# Fitting a minibinder to a cupin loop

A histidine sits in a loop of the target, a cupin domain-containing protein from Bacteroidota, with a lysine and a glutamate just before it and a leucine just after. An 85-residue minibinder meets this stretch with two helices.

Target sequence: MNLKDLHTENKAVQTSILFEPTEKVISLQIAKGEQLKEHLTKIPALLVCVSGKAAFNDENEQKINLQSGGFVKIEPNVKHWIDAFEDSNFLLIK

Starting binder: GLSDYPYSKAELQALQRVNERIMDVIQAFLRRRRARLERIRRRAGDDPELQREARRLEREIRAAERERDFYVERHSELLELIEAA

The histidine is target H39. Binder helix 2 runs along target residues L36 to L40 and also reaches I26, K79 and K94, while helix 1 meets target K37 and E38. All structures and binding effects here come from computation, not experiment. Each mutant is made from, and compared with, the current lead, the best binder so far.

## 1. E65→R + E73→Y

What happens when helix 2 gives up two glutamates? Binder E65 has no lasting target contact, and E73 only grazes target L40 and K42.

The mutant is predicted to bind more tightly and becomes the current lead. Y73 rests against target L40 and K79, while R65 finds no steady partner. An aromatic ring plausibly suits the leucine and the lysine's hydrocarbon stem, though neither mutation is tested alone.

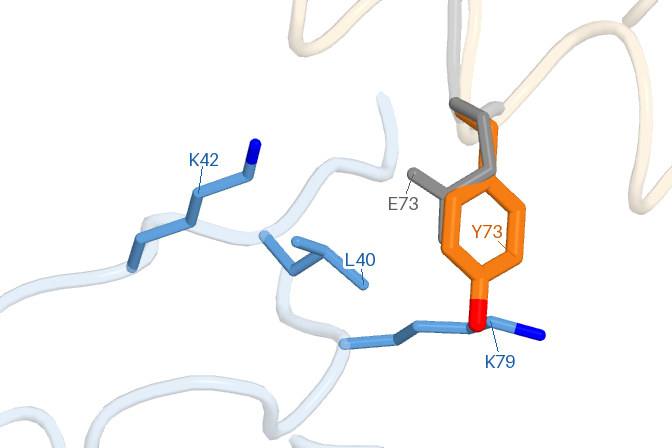
E73→Y beside target L40, K42 and K79, with the old side chain gray, the new one orange and target residues blue. Throughout, dashed lines are the polar contacts of just the one model drawn; some don't hold up in repeat predictions, and the text doesn't count them.

## 2. Q27→D

Does adding a negative charge to helix 1 matter? Binder Q27 makes no consistent contact with the target.

The mutation is predicted to strengthen binding and is carried forward. D27 has no steady partner either, and packing is lost between binder M23 and target E38, and between binder S76 and target L40. The contacts do not explain the gain.

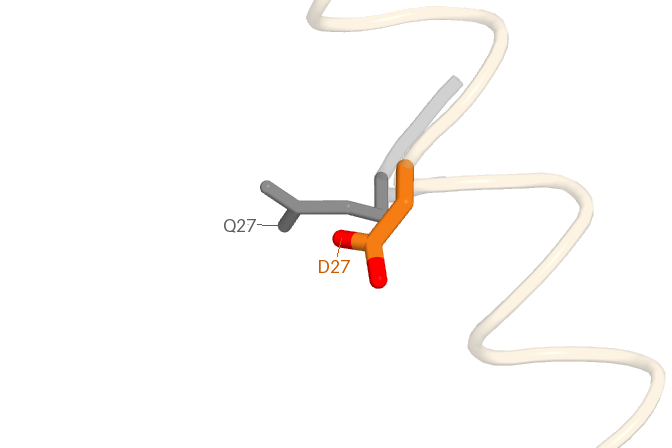
Q27→D, with no target residue near enough to draw.

## 3. D24→Y + D69→Q

What if two aspartates become neutral? Binder D24, on helix 1, forms a salt bridge with target K37, and D69, on helix 2, forms one with target K79.

This mutant is predicted to bind much more weakly and is dropped. Y24 loses touch with the target, while Q69 hydrogen-bonds to target K79. Binder V72 leaves target H39, and binder S76 gains packing with target L40. The lost charge pairs are the likeliest cause.

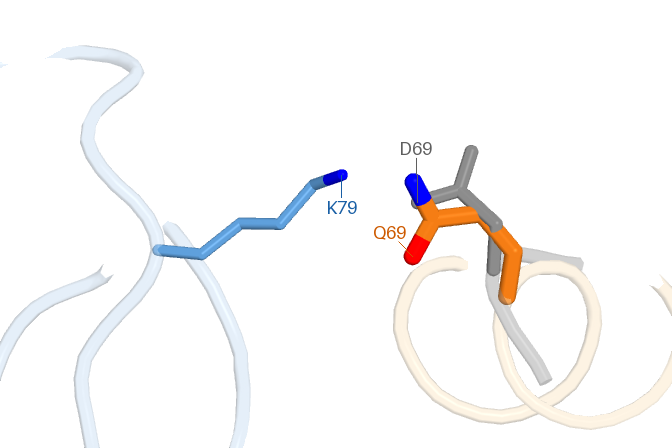
D69→Q beside target K79.

## 4. Y73→E + H75→Q

What follows from replacing two rings on helix 2? Binder Y73 lies against target L40 and K79. H75 hydrogen-bonds to the backbone of target K37 and E38 and touches K37 and H39.

The pair is predicted to destabilize the complex greatly, so the current lead stays. E73 only brushes target L40, and Q75 keeps just the contact with target H39, although binder S76 gains packing with L40. Both the lost ring packing and the lost hydrogen bonds may contribute.

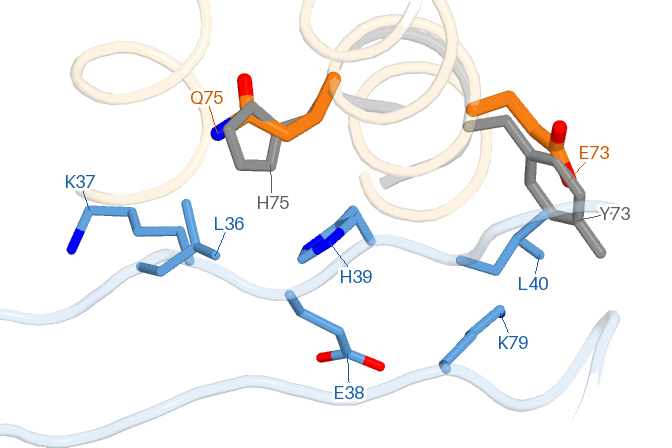
Y73→E + H75→Q with target L36 to L40 and K79.

## 5. R52→A

What does trimming an arginine to alanine do? Binder R52, on helix 2, has no regular partner on the target.

Predicted binding is essentially unchanged, and the current lead keeps R52. A52 also makes no steady contact, suggesting that this position contributes little to the interface.

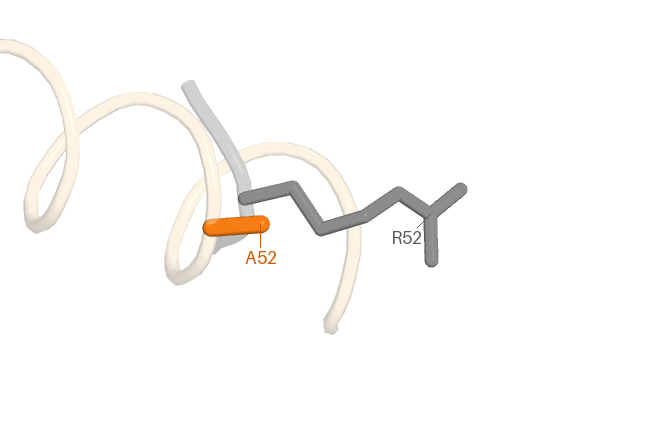
R52→A, with no target residue close enough to show.

## 6. V72→L + E83→M

How does helix 2 fare with more hydrophobic side chains? Binder V72 nestles against target E38, H39 and K79. E83 touches target I26 and forms a salt bridge with K94.

The mutations are predicted to weaken binding sharply and are not kept. L72 adds target L40 to its contacts, M83 lies against target I26 and L92, and binder M23 reaches target K37. However, the K94 salt bridge disappears, binder Y73 leaves target K79, and binder H75 loses its bond to the target E38 backbone. The extra packing apparently cannot repay these losses, and leucine may crowd its neighbours.

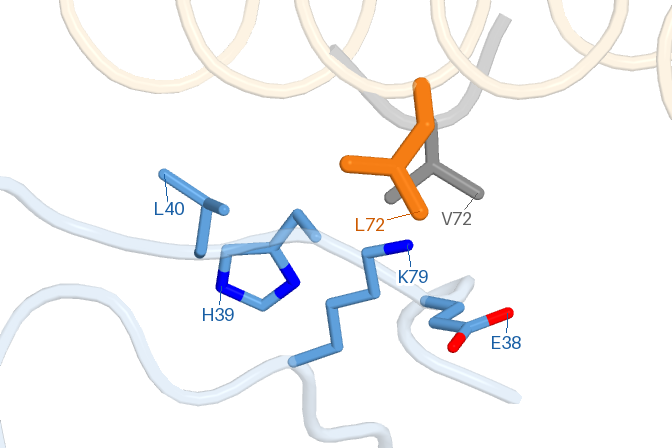
V72→L among target E38, H39, L40 and K79.

## 7. D69→P

What does proline do within helix 2? It replaces binder D69, the salt-bridge partner of target K79.

The mutant is predicted to bind far more weakly and is set aside. P69 has no lasting target contact, and the binder shifts position. Proline lacks both the charge and the backbone NH used in helical hydrogen bonding, so the missing bridge, a distorted helix or both could be responsible.

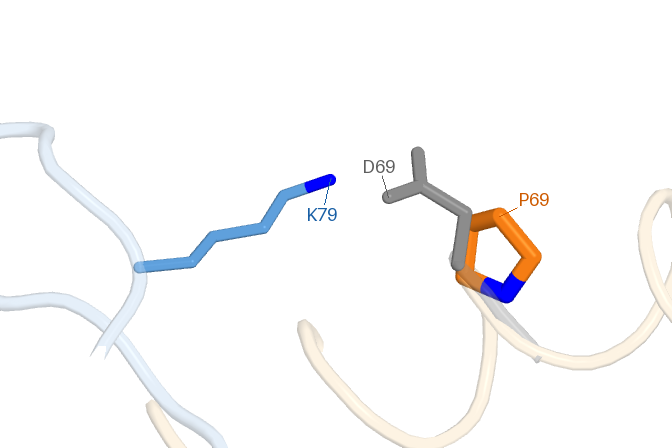
D69→P beside target K79.

## 8. D24→Y

How does this helix 1 mutation behave alone? In the current lead, binder D24 pairs with the charge of target K37.

It is predicted to destabilize the complex severely, and D24 stays. Y24 again finds no steady partner. This mutation is thus enough for a large predicted loss without D69→Q, probably because tyrosine cannot offer the lysine a negative charge.

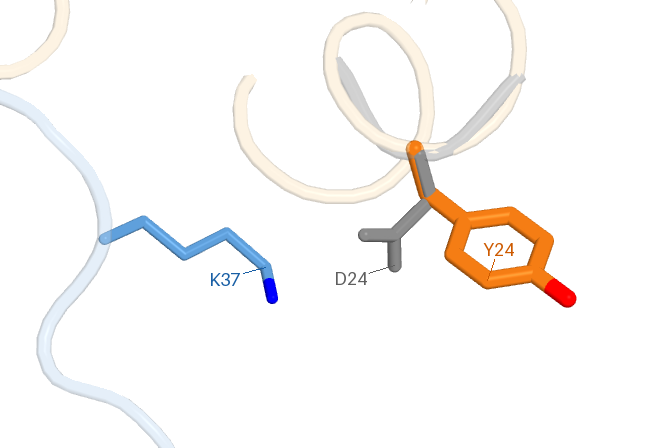
D24→Y beside target K37.

## 9. E20→P + L79→S

What happens when a packing residue changes on each helix? Binder E20, on helix 1, leans on target K37, and L79, on helix 2, covers target L36 and H39.

The pair is predicted to weaken binding greatly and is discarded. The binder cannot be placed reliably, so its new contacts are unknown. Proline may disturb helix 1, and serine is probably too small and polar to replace leucine.

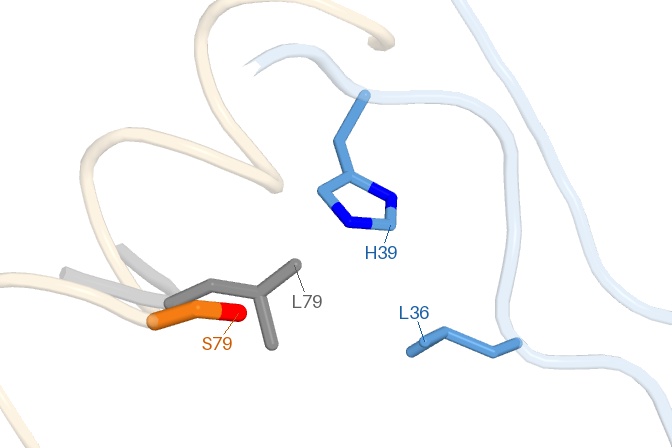
L79→S near target L36 and H39, with the mutant overlaid on the current lead's pose.

## 10. V72→E + L79→D

What if two nonpolar residues on helix 2 become acids? Binder V72 touches target E38, H39 and K79, while binder L79 touches target L36 and H39.

The mutant is predicted to bind much more weakly, leaving the current lead in place. No dependable bound arrangement emerges. Burying charges is costly, and E72 might also repel target E38, but the two mutations cannot be judged separately.

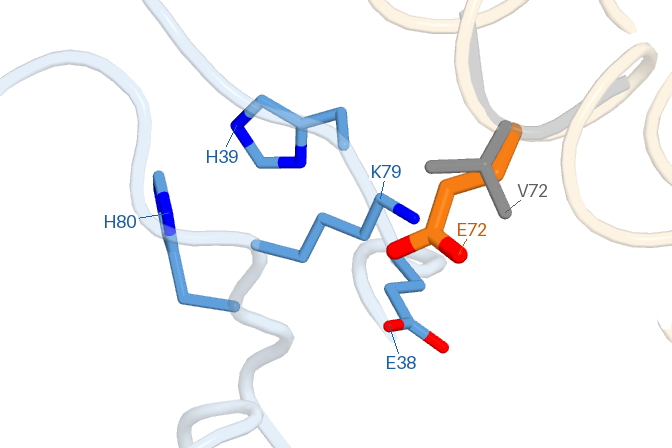
V72→E near target E38, H39, K79 and H80, with the mutant superimposed on the current lead's pose.

## 11. H75→K + A85→Q

What comes of changing the helix 2 histidine along with the binder's tail? H75 bonds to the backbone of target K37 and E38 and sits against K37 and H39. A85, in a loop, has no steady target contact.

The mutations are predicted to destabilize the complex substantially and are dropped. How this mutant would dock is uncertain. H75→K is the likelier cause, since a flexible lysine reproduces neither the ring's shape nor its bonding geometry, but it is not tested alone.

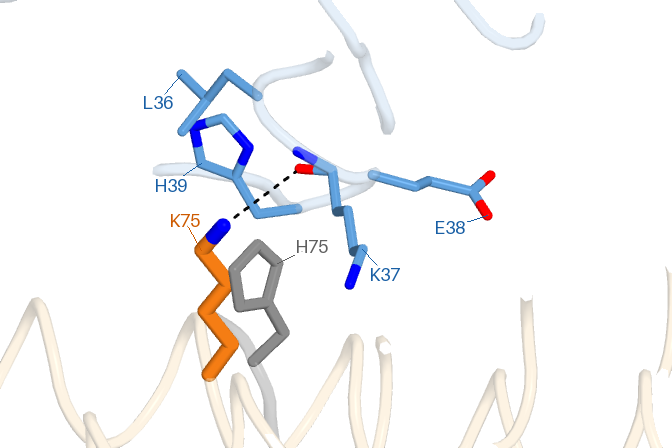
H75→K with target L36, K37, E38 and H39.

## 12. S3→A

Does removing a hydroxyl near the binder's N-terminus matter? S3 lies in a loop, without lasting target contact.

The mutant is predicted to bind about as tightly as the current lead and is not adopted. A3 likewise has no steady partner, consistent with a position outside the interface.

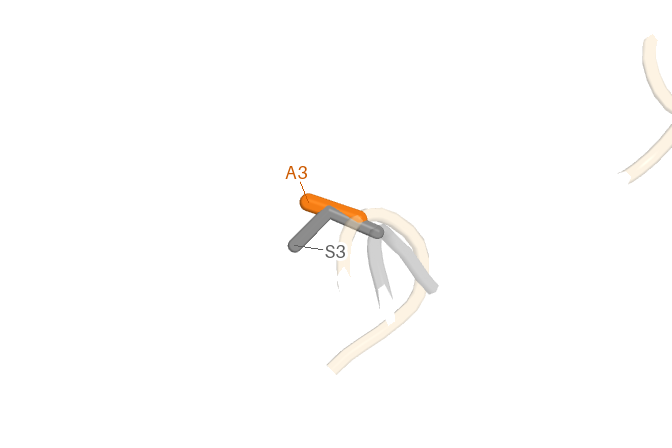
S3→A, with no target residue within drawing range.

## 13. S3→A + E20→D

What if the same loop mutation comes with a shorter acid on helix 1? Binder S3 has no regular target partner, and E20 rests against target K37.

This pair is predicted to stabilize the complex, and both mutations enter the current lead. D20 still touches target K37, binder M23 now does too, and A3 remains without a partner. Since S3→A alone changes little, E20→D probably supplies the gain, perhaps by letting helix 1 settle around the lysine.

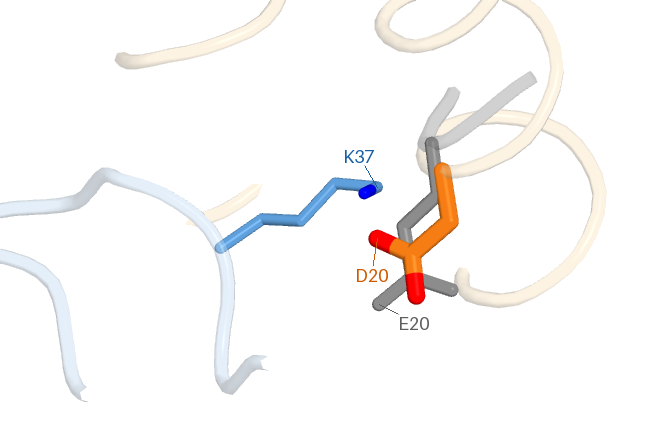
E20→D beside target K37.

## 14. R68→M + H75→Q

What happens when two helix 2 partners of target E38 change? Binder R68 forms a salt bridge with it. H75 bonds to the backbone of target K37 and E38 and contacts K37 and H39.

The mutant is predicted to bind more weakly and is not kept. M68 only skims target E38, and Q75 retains just target H39. Binder M23 now touches E38, and binder R65 forms a salt bridge with it while approaching the like charge of target K79. That substitute bridge may cushion the loss. As in mutant 4, glutamine fails to make the histidine's backbone bonds.

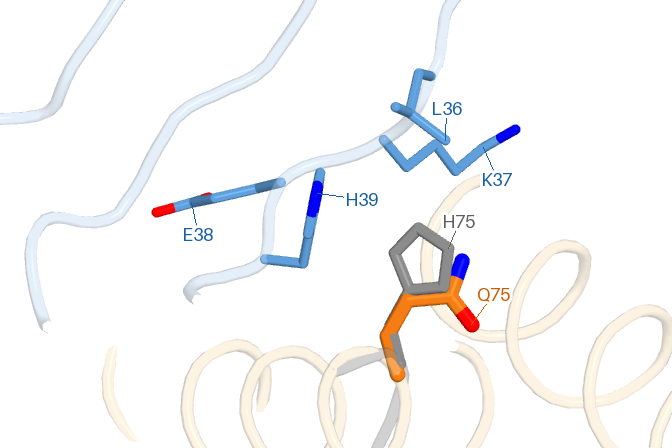
H75→Q with target L36, K37, E38 and H39.

## 15. M23→R + V72→L

How do an arginine on helix 1 and a leucine on helix 2 fare together? Binder M23 lies against target K37, and V72 against target E38, H39 and K79.

They are predicted to weaken binding drastically, and the current lead stands. The mutant has no trustworthy placement on the target. R23 may repel target K37, and L72 may be too bulky, as suspected in mutant 6, though neither is tested alone.

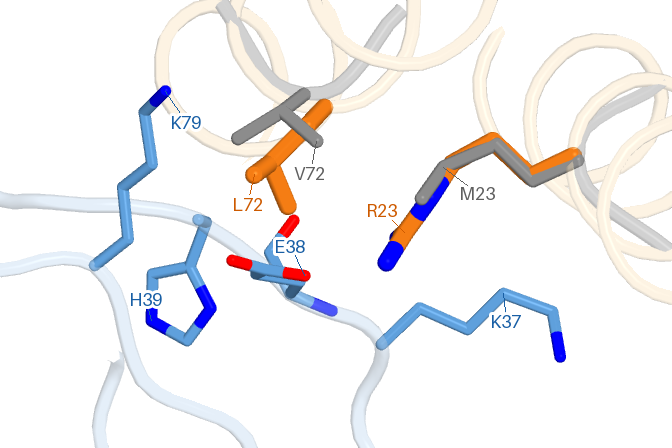
M23→R + V72→L near target K37, E38, H39 and K79, with the mutant laid over the current lead's pose.

## 16. E80→D

What does shortening an acid on helix 2 do? Binder E80 has no persistent target contact.

The predicted stability of the complex is about the same, so E80 stays. D80 just grazes target K94, apparently too lightly to matter.

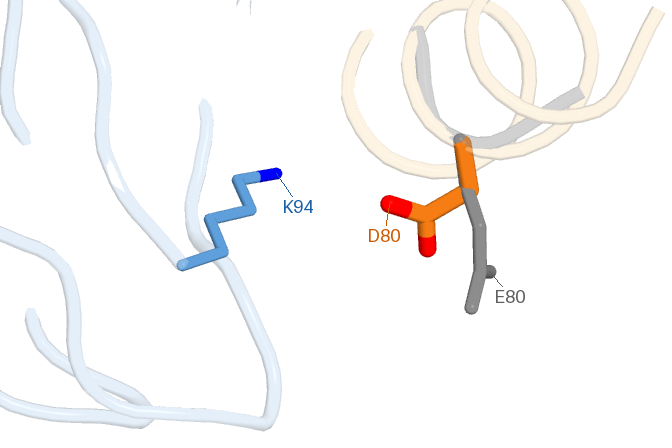
E80→D beside target K94.

## What this target wants

The best design is mutant 13, which carries S3→A + E20→D + Q27→D + E65→R + E73→Y. It is predicted to bind far more tightly than the starting binder, and its interface is modelled with confidence.

Final binder: GLADYPYSKAELQALQRVNDRIMDVIDAFLRRRRARLERIRRRAGDDPELQREARRLEREIRAARRERDFYVYRHSELLELIEAA

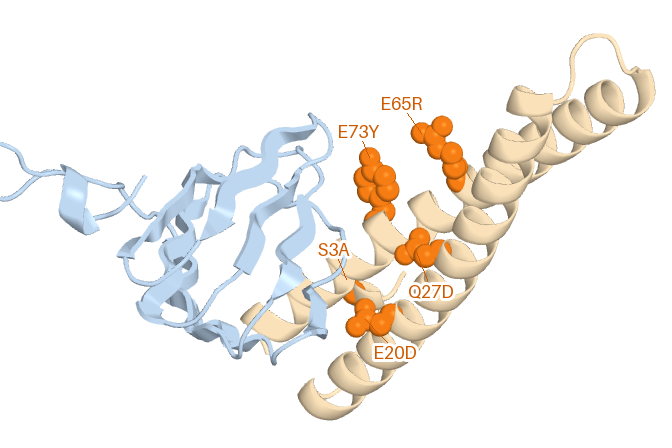
The final complex, with the target pale blue, the binder pale orange and side chains that differ from the start as orange spheres.

The predictions favor a snug fit around target H39. Binder V72 and L79 supply nonpolar packing, H75 hydrogen-bonds to the backbone of target K37 and E38, and Y73 lays a ring against target L40 and K79. Binder S76, never varied, bonds to the backbone of target L40.

Around this centre, they favor complementary charges. Target K37 takes a salt bridge from binder D24, with D20 and M23 packed alongside. Binder R68 pairs with target E38, D69 with target K79, and E83 with target K94. E83 also touches target I26 and makes a backbone hydrogen bond with K24. Single mutations support D24 and D69, as well as D27, whose benefit is unexplained; evidence for the other interface positions comes from paired mutations.

The predictions argue against removing these salt bridges, replacing binder H75 or putting proline in the helices. More tentatively, they disfavor extra bulk or charge at binder position 72, a polar residue at binder position 79, and a positive charge next to target K37.